# Fitting a Two-Helix Minibinder to an Anti-Sigma Factor Antagonist

How can a small protein cover exposed hydrocarbon while also satisfying the charges around it? That was the problem posed by this anti-sigma factor antagonist from the Bacteroidota/Chlorobiota group, whose largely helical site set leucines and aromatic rings beside arginines, glutamate and serines. All structures and binding effects here came from computation, and none should be taken as a laboratory measurement.

The target sequence: MNLTIEHNEDITILKVNEKKITSENSSTLKAKLLIEAQPNIRALIIDLSKVENIDSSGFGAFLLADRQLREHYIPTIIVGLNENVKYLFEILKLDRVFEIYNTVEEAIASL

The starting 72-residue binder: PSEAELKLELNRRVDRELERAAVEQIEEFRRDHPGDPRAQALIQLTLDLMADYEGEAAREDAAKEAEIRAAQ

Predicted complex (target, then binder):
């Protein structure tokens, strides 16, 4: 699975460089997210700007990372949703769970 | 209550809210879009998401409960 991970001071940015998050790659995504979901970060930003579709296991990976970080009051932030993926987030009511911004820069500015 | 007990309670509260939201969404699709194949696909996505998440969350909670009992 093609991922880029950047540590900007205490903010971790994980970019998914895949067009689709599927059951075939979601276990790798989950493992990396849980490793990056550390108790001393200020936020975990998940950049989905290249992602065109996500299945249930992909959304589950995001929820599990948020579950791990919420014990430390650390937000999980989503950026770069296209129209299709944004619709899926809204239908699943995940816009109640995650802060959502258009860009990494906007997400960082919100902190 | 211990730190582990407080974290377990926090996670269970959030998980109940997620489950309630999922149930609300499924009921809304069934009520407003009966027989619509697209709505049925979104219901299935919601069910699959909750099953995957709840399974993982339950395993984490069981491990935390075992830690709590061992510390007593």
């Amino acid at each position: 699975m093609n991922l880029t991970i950047e540590h900007n001071e205490d903010i971790t940015i994980l970019k998914v460089n895949e067009k689709k998050i599927t059951s075939e790659n979601s276990s790798t995504l989950k493992a990396k997210l849980l490793i990056e979901a550390q108790p001393n970060i200020r936020a975990l930003i998940i950049d989905l700007s290249k992602v065109e579709n996500i299945d249930s296991s992909g959304f589950g990976a995001f929820l599990l990372a948020d579950r791990q970080l919420r014990e430390h009051y650390i937000p999980t932030i989503i950026v770069g949703l296209n129209e299709n993926v944004k619709y899926l987030f809204e239908i699943l009511k995940l816009d109640r769970v995650f802060e959502i911004y258009n860009t990494v820069e906007e997400a960082i500015a919100s902190l | 209550p211990s730190e582990a007990e407080l974290k377990l309670e926090l996670n269970r509260r959030v998980d109940r809210e997620l489950e309630r939201a999922a149930v609300e969404q499924i009921e809304e699709f069934r009520r407003d879009h009966p027989g619509d194949p697209r709505a049925q696909a979104l219901i299935q996505l919601t069910l699959d998401l909750m099953a995957d998440y709840e399974g993982e969350a339950a395993r984490e909670d069981a491990a935390k409960e075992a830690e709590i009992r061992a510390a007593q």

Each design was compared with the parent sequence, meaning the best binder up to that point. Mutations were always in the binder, and the partners they touched belonged to the target.

## 1. Position 7

We begin on the first helix, with arginine in place of Lys7, which rested against the target's Glu71. The mutation left the binder's predicted hold looser, and the parent stayed. Arginine kept that contact and added a hydrogen bond to the Glu71 backbone, so the contacts did not explain the loss.

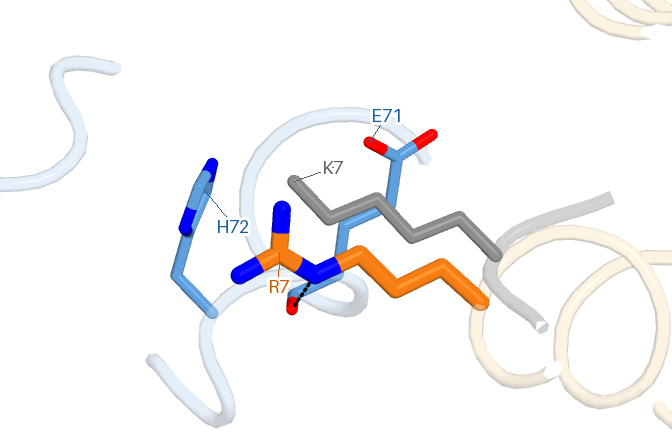
Arginine in place of Lys7 near Glu71 and His72, with the old side chain gray, the new one orange and target residues blue. The close-ups each come from a single predicted structure, whose polar contacts are dashed; the text follows the consensus of the predictions, so the two can differ.

## 2. Position 22

Next came leucine in place of Ala22, which had no steady partner. It seemed favorable to predicted binding, and this design became the parent. Leucine reached the target's Leu92 and Lys93, probably covering nonpolar surface that a methyl group could not.

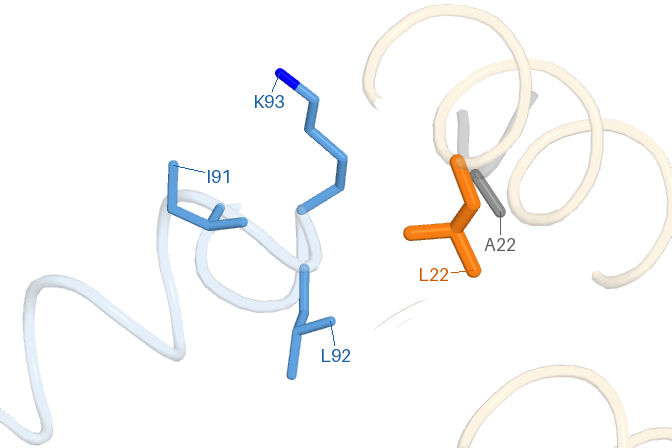
Leucine in place of Ala22, with target Ile91, Leu92 and Lys93.

## 3. Position 45

On the second helix, arginine went in place of Leu45, which lay against the target's Asp55, Ser56 and Leu92. Predicted engagement faded sharply, and the design was dropped. No reliable pose emerged; perhaps a long, charged side chain could not be accommodated beside Leu92, even with an aspartate nearby.

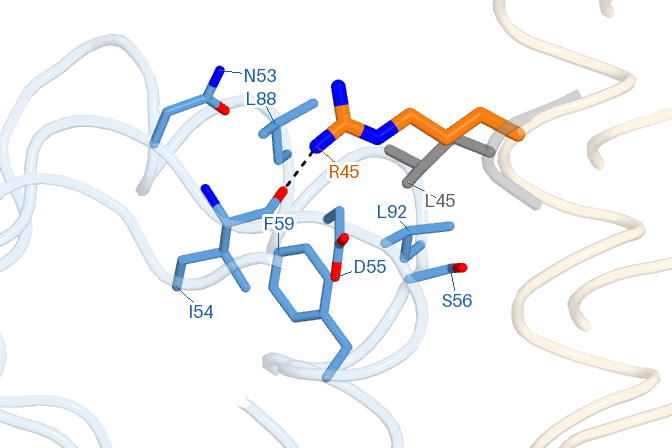
Arginine in place of Leu45, with target residues including Asp55, Ser56 and Leu92.

## 4. Position 49

Valine in place of Leu49 shortened a side chain touching the target's Phe59, Leu63 and Leu92. Modelled binding remained comparable, so leucine stayed. Valine gave up Leu63 and met Ser56, while the binder's Leu45 lost Asp55 and Leu92. Keeping hydrocarbon against Phe59 and Leu92 apparently sufficed.

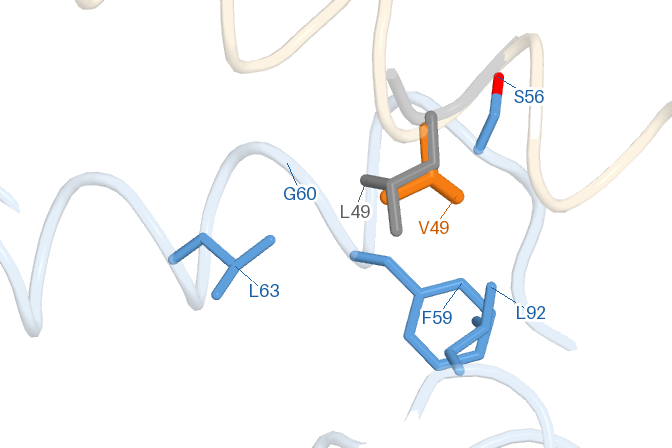
Valine in place of Leu49, with target Ser56, Phe59, Gly60, Leu63 and Leu92.

## 5. Positions 53 and 57

This design put histidine in place of Tyr53 and glycine in place of Ala57. Both old residues touched the target's Arg67; tyrosine also hydrogen-bonded to it and covered Leu63 and Leu64. The prediction flagged a large affinity loss, and the pair was rejected.

Neither replacement kept a steady contact, and the binder's Asp52 lost its bond to Ser56. A smaller, more polar ring or a helix loosened by glycine could each have been responsible.

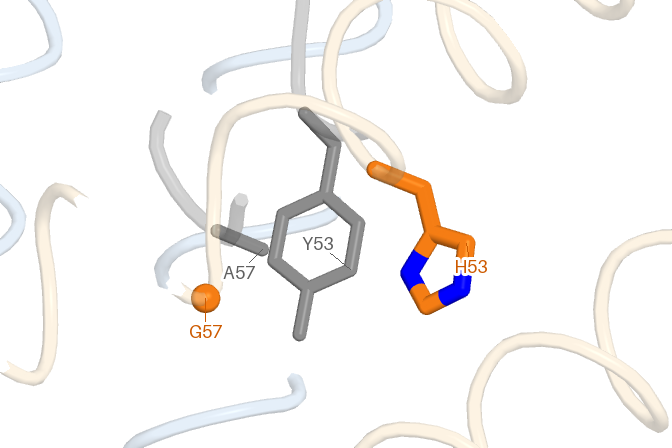
Histidine in place of Tyr53 and glycine in place of Ala57, with the old binder superposed on the new pose.

## 6. Position 48

Asparagine in place of Asp48 neutralized a residue that only grazed the target's Ser56. This left the predicted hold as it was, and the parent with it. The amide also just brushed Ser56, suggesting that charge mattered little here.

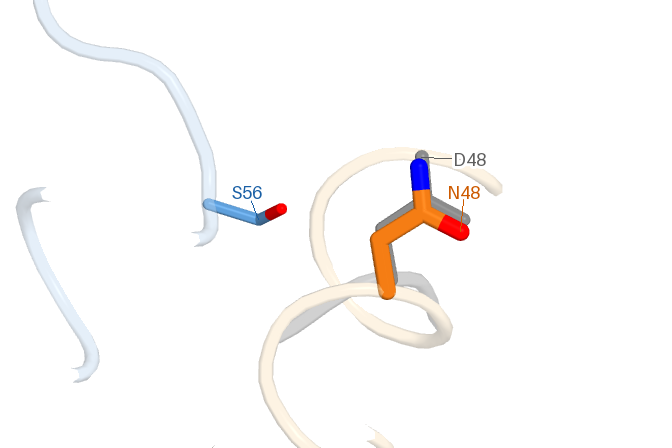
Asparagine in place of Asp48, beside target Ser56.

## 7. Position 60

Aspartate in place of Glu60 shortened an acid that formed a salt bridge with the target's Arg67. It seemed inconsequential for computed binding and was not kept. The shorter side chain still made the bridge.

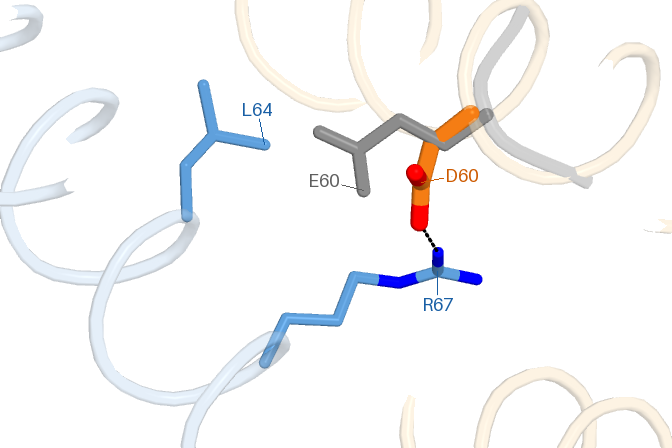
Aspartate in place of Glu60, with target Leu64 and Arg67.

## 8. Positions 11 and 52

Tryptophan in place of Asn11 came with glutamine in place of Asp52. Asn11 touched the target's Arg67 and hydrogen-bonded to Arg70 and Glu71, while Asp52 bonded to Ser56 and the Ser57 backbone. Modelled engagement fell steeply, and both were discarded.

The complex had no dependable pose. A bulky indole could have disrupted the polar network, but the glutamine's share could not be separated.

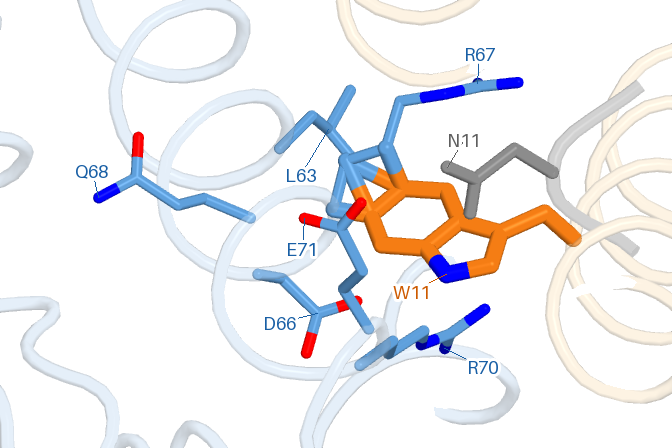
Tryptophan in place of Asn11, with target residues including Arg67, Arg70 and Glu71.

## 9. Position 60

Now consider isoleucine in place of Glu60, the acid paired with the target's Arg67. Predicted binding improved, giving a new parent. Isoleucine only skimmed Leu64 and Arg67, so its contacts offered little explanation. With the binder's Asp15 and Asp61 already serving Arg67, another acid may have been surplus.

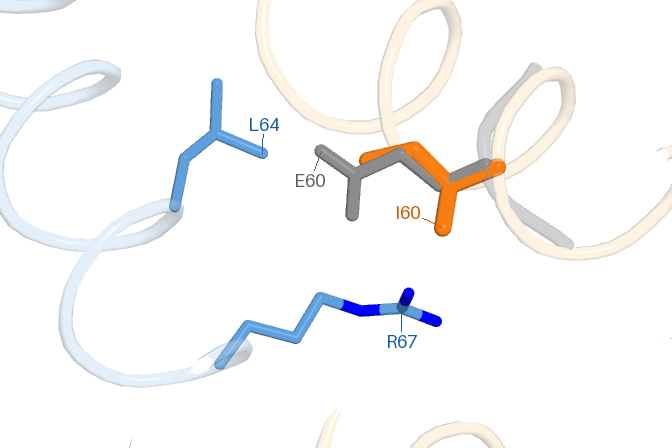
Isoleucine in place of Glu60, with target Leu64 and Arg67.

## 10. Position 48

Tyrosine in place of Asp48 put a ring where the acid had brushed the target's Ser56. The prediction suggested no real affinity change, and the parent stood. The ring found no further partner, and the binder's Asp52 lost its bond to Ser56 without evident cost.

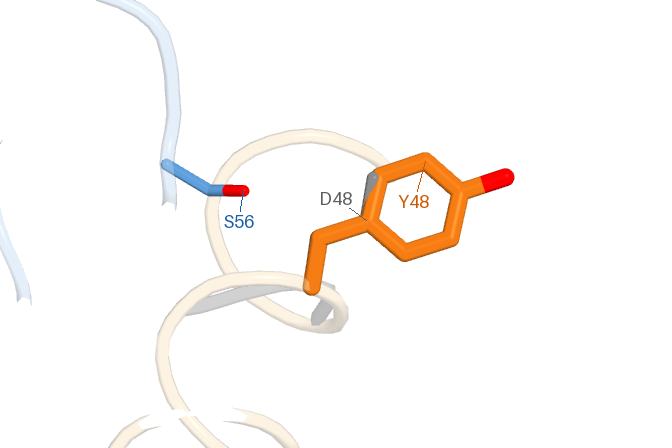
Tyrosine in place of Asp48, beside target Ser56.

## 11. Positions 22 and 53

Alanine in place of Leu22 was combined with phenylalanine in place of Tyr53. Leucine lay on the target's Leu92 and Lys93; tyrosine covered Leu63 and Leu64 and bonded to Arg67. Together they left the predicted hold looser and were set aside.

Alanine lost both partners, and the binder's Leu18 slipped off Leu63. Phenylalanine kept the ring's packing but lacked the hydrogen bond. This design alone could not apportion the loss.

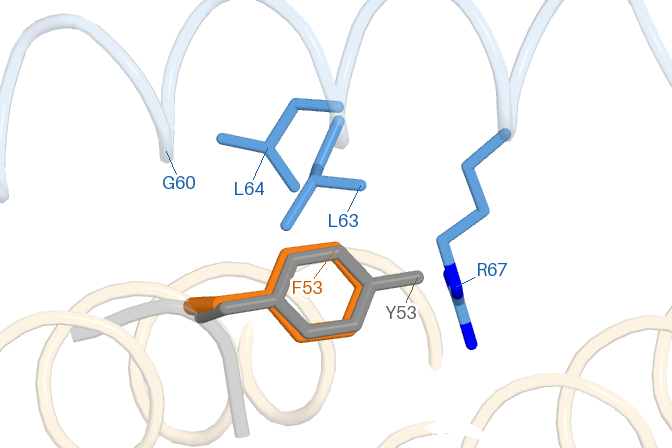
Phenylalanine in place of Tyr53, with target Gly60, Leu63, Leu64 and Arg67.

## 12. Positions 46 and 61

Here valine went in place of Thr46, which touched the target's Leu92, and glutamine in place of Asp61, a salt-bridge partner of Arg67. The pair seemed neutral for predicted binding and was not adopted. Valine kept Leu92 and glutamine hydrogen-bonded to Arg67, plausibly preserving both roles.

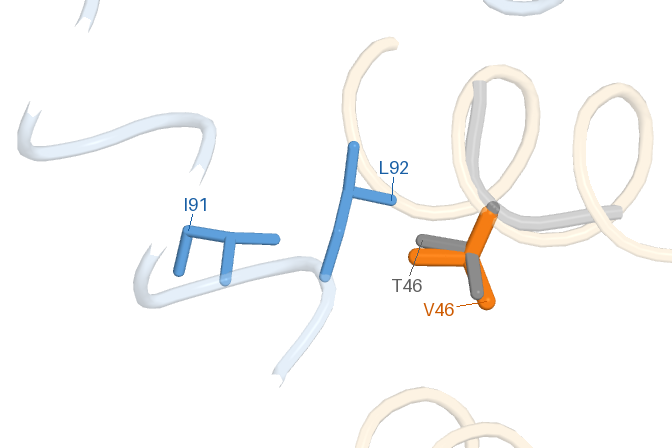
Valine in place of Thr46, with target Ile91 and Leu92.

## 13. Position 7

With asparagine in place of Lys7, the neighbor of the target's Glu71, computed engagement remained steady. Lysine stayed. Asparagine still touched Glu71, so a positive charge appeared unnecessary here.

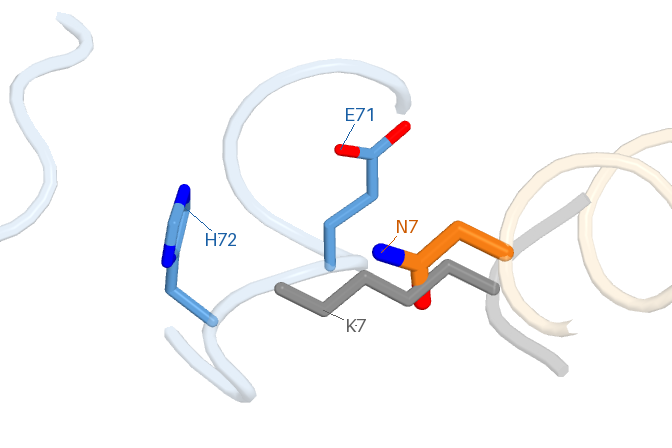
Asparagine in place of Lys7, with target Glu71 and His72.

## 14. Position 56

Valine went in place of Glu56, which touched the target's Leu64 and formed a salt bridge with Lys30. Predicted binding deteriorated, and glutamate was retained. Valine kept Leu64 but not the bridge. That loss, or valine's poorer fit in a helix, may have been the cause.

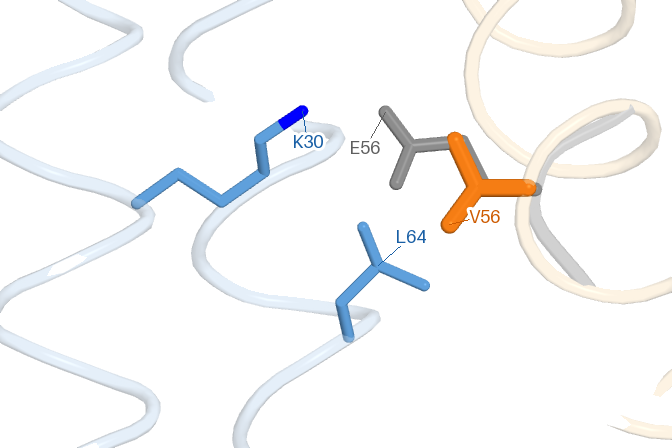
Valine in place of Glu56, with target Lys30 and Leu64.

## 15. Position 22

Alanine in place of Leu22, this time alone, trimmed the side chain lying on the target's Leu92 and Lys93. The model flagged an affinity loss, so leucine stayed. Both contacts vanished, and the binder's Leu18 again left Leu63. This supported leucine's packing role and meant that design 11's decline need not have involved phenylalanine.

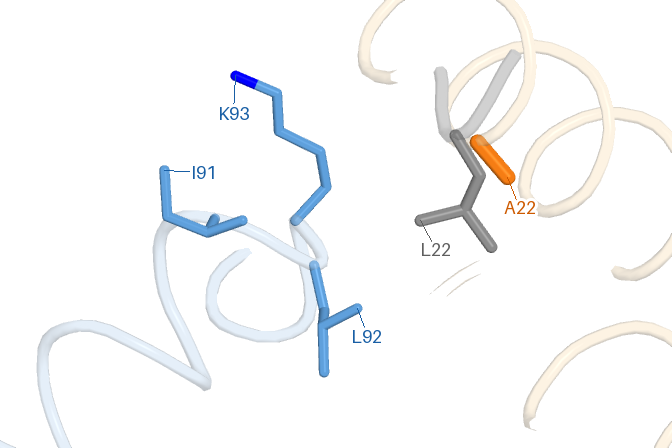
Alanine in place of Leu22, with target Ile91, Leu92 and Lys93.

## 16. Position 48

Glutamate in place of Asp48 lengthened the acid at the fringe of the target's Ser56. The predicted hold was unchanged, as was the parent. Extra reach brought only the same glancing contact.

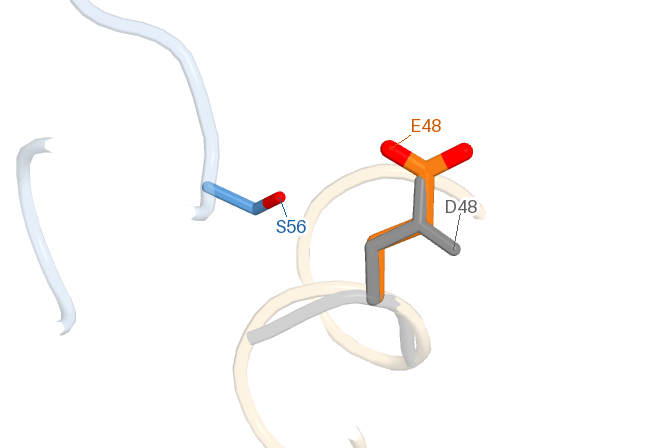
Glutamate in place of Asp48, beside target Ser56.

## 17. Positions 52 and 54

Glutamate went in place of Asp52, which hydrogen-bonded to the target's Ser56, and phenylalanine in place of Glu54, which had no steady partner. The pair seemed favorable to modelled binding and entered the parent.

Glutamate bonded to Ser56 and the Ser57 backbone and packed against Ser57, while phenylalanine made no lasting contact. Longer reach was a plausible reason, though neither mutation was tested alone. The binder's Glu56 lost its bridge to Lys30, so that bridge was apparently not essential.

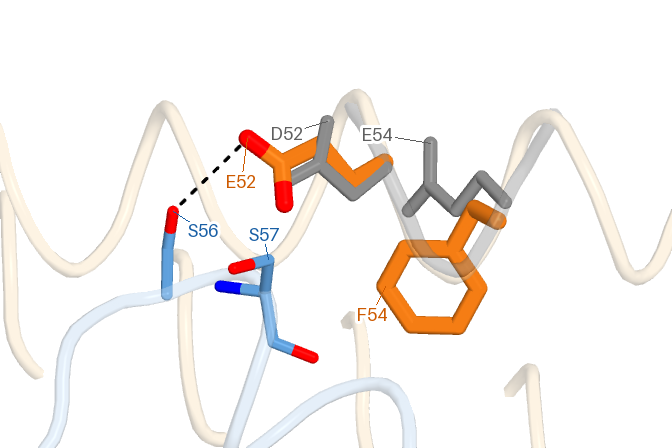
Glutamate in place of Asp52 and phenylalanine in place of Glu54, with target Ser56 and Ser57.

## 18. Position 48

With threonine in place of Asp48, which skimmed the target's Ser56, predicted engagement held level, and aspartate remained. Threonine settled against Ser56, but the binder's Leu45 lost Leu92 and its Glu52 stopped packing against Ser57, perhaps an even trade.

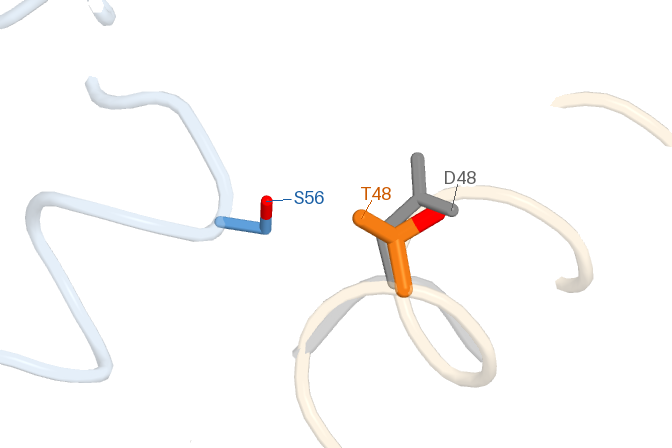
Threonine in place of Asp48, beside target Ser56.

## 19. Position 18

Phenylalanine in place of Leu18 enlarged a side chain touching the target's Leu63. Computed binding remained comparable, and leucine was kept. The ring additionally reached Lys93, Leu94 and Val97, and the binder's Asp15 gained a bridge to Arg70, but its Glu52 lost the bond to Ser56. A wider footprint brought no clear predicted benefit.

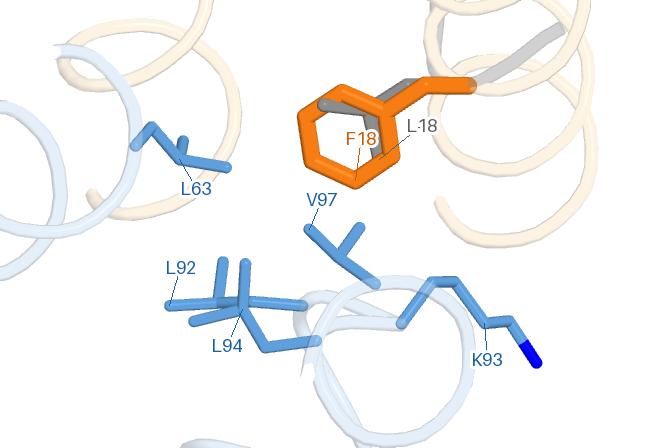
Phenylalanine in place of Leu18, with target Leu63, Leu92, Lys93, Leu94 and Val97.

## What this target wanted

The best binder was design 17, carrying Leu22, Glu52, Phe54 and Ile60. It was predicted to bind far better than the start, with a confidently modelled interface.

Its sequence: PSEAELKLELNRRVDRELERALVEQIEEFRRDHPGDPRAQALIQLTLDLMAEYFGEAARIDAAKEAEIRAAQ

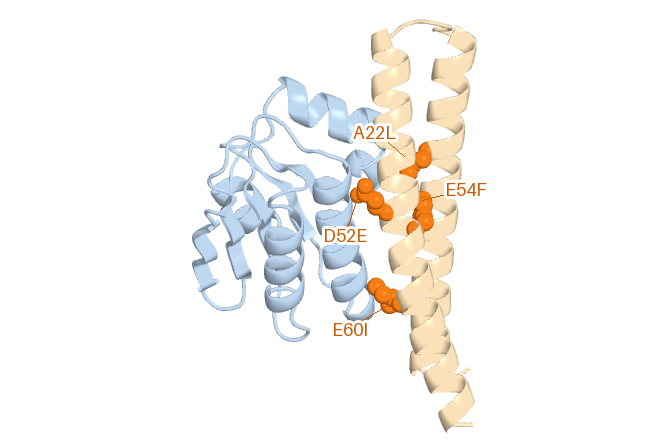
The final complex, with the target pale blue, the binder pale orange and side chains that differ from the start as orange spheres.

The predictions favored a nonpolar center: binder Leu22, Leu45 and leucine or valine at 49 around the target's Leu92, with Leu18 and the ring of Tyr53 over Leu63. Around it they favored matched polar groups, with binder Asn11 facing Arg70 and Glu71, and Asp15 and Asp61 facing Arg67. Glu52 met the target's serines, although its benefit was seen only alongside Phe54. Binder position 60 did better with isoleucine than with either acid, while position 48 tolerated every replacement tried.

They argued against arginine at binder positions 7 and 45, alanine at 22 and valine at 56. They also weighed heavily against two pairs: histidine at 53 with glycine at 57, and tryptophan at 11 with glutamine at 52. Covering the target's exposed hydrocarbon at position 22 helped predicted binding, but an extra contact or salt bridge was no guarantee of a gain.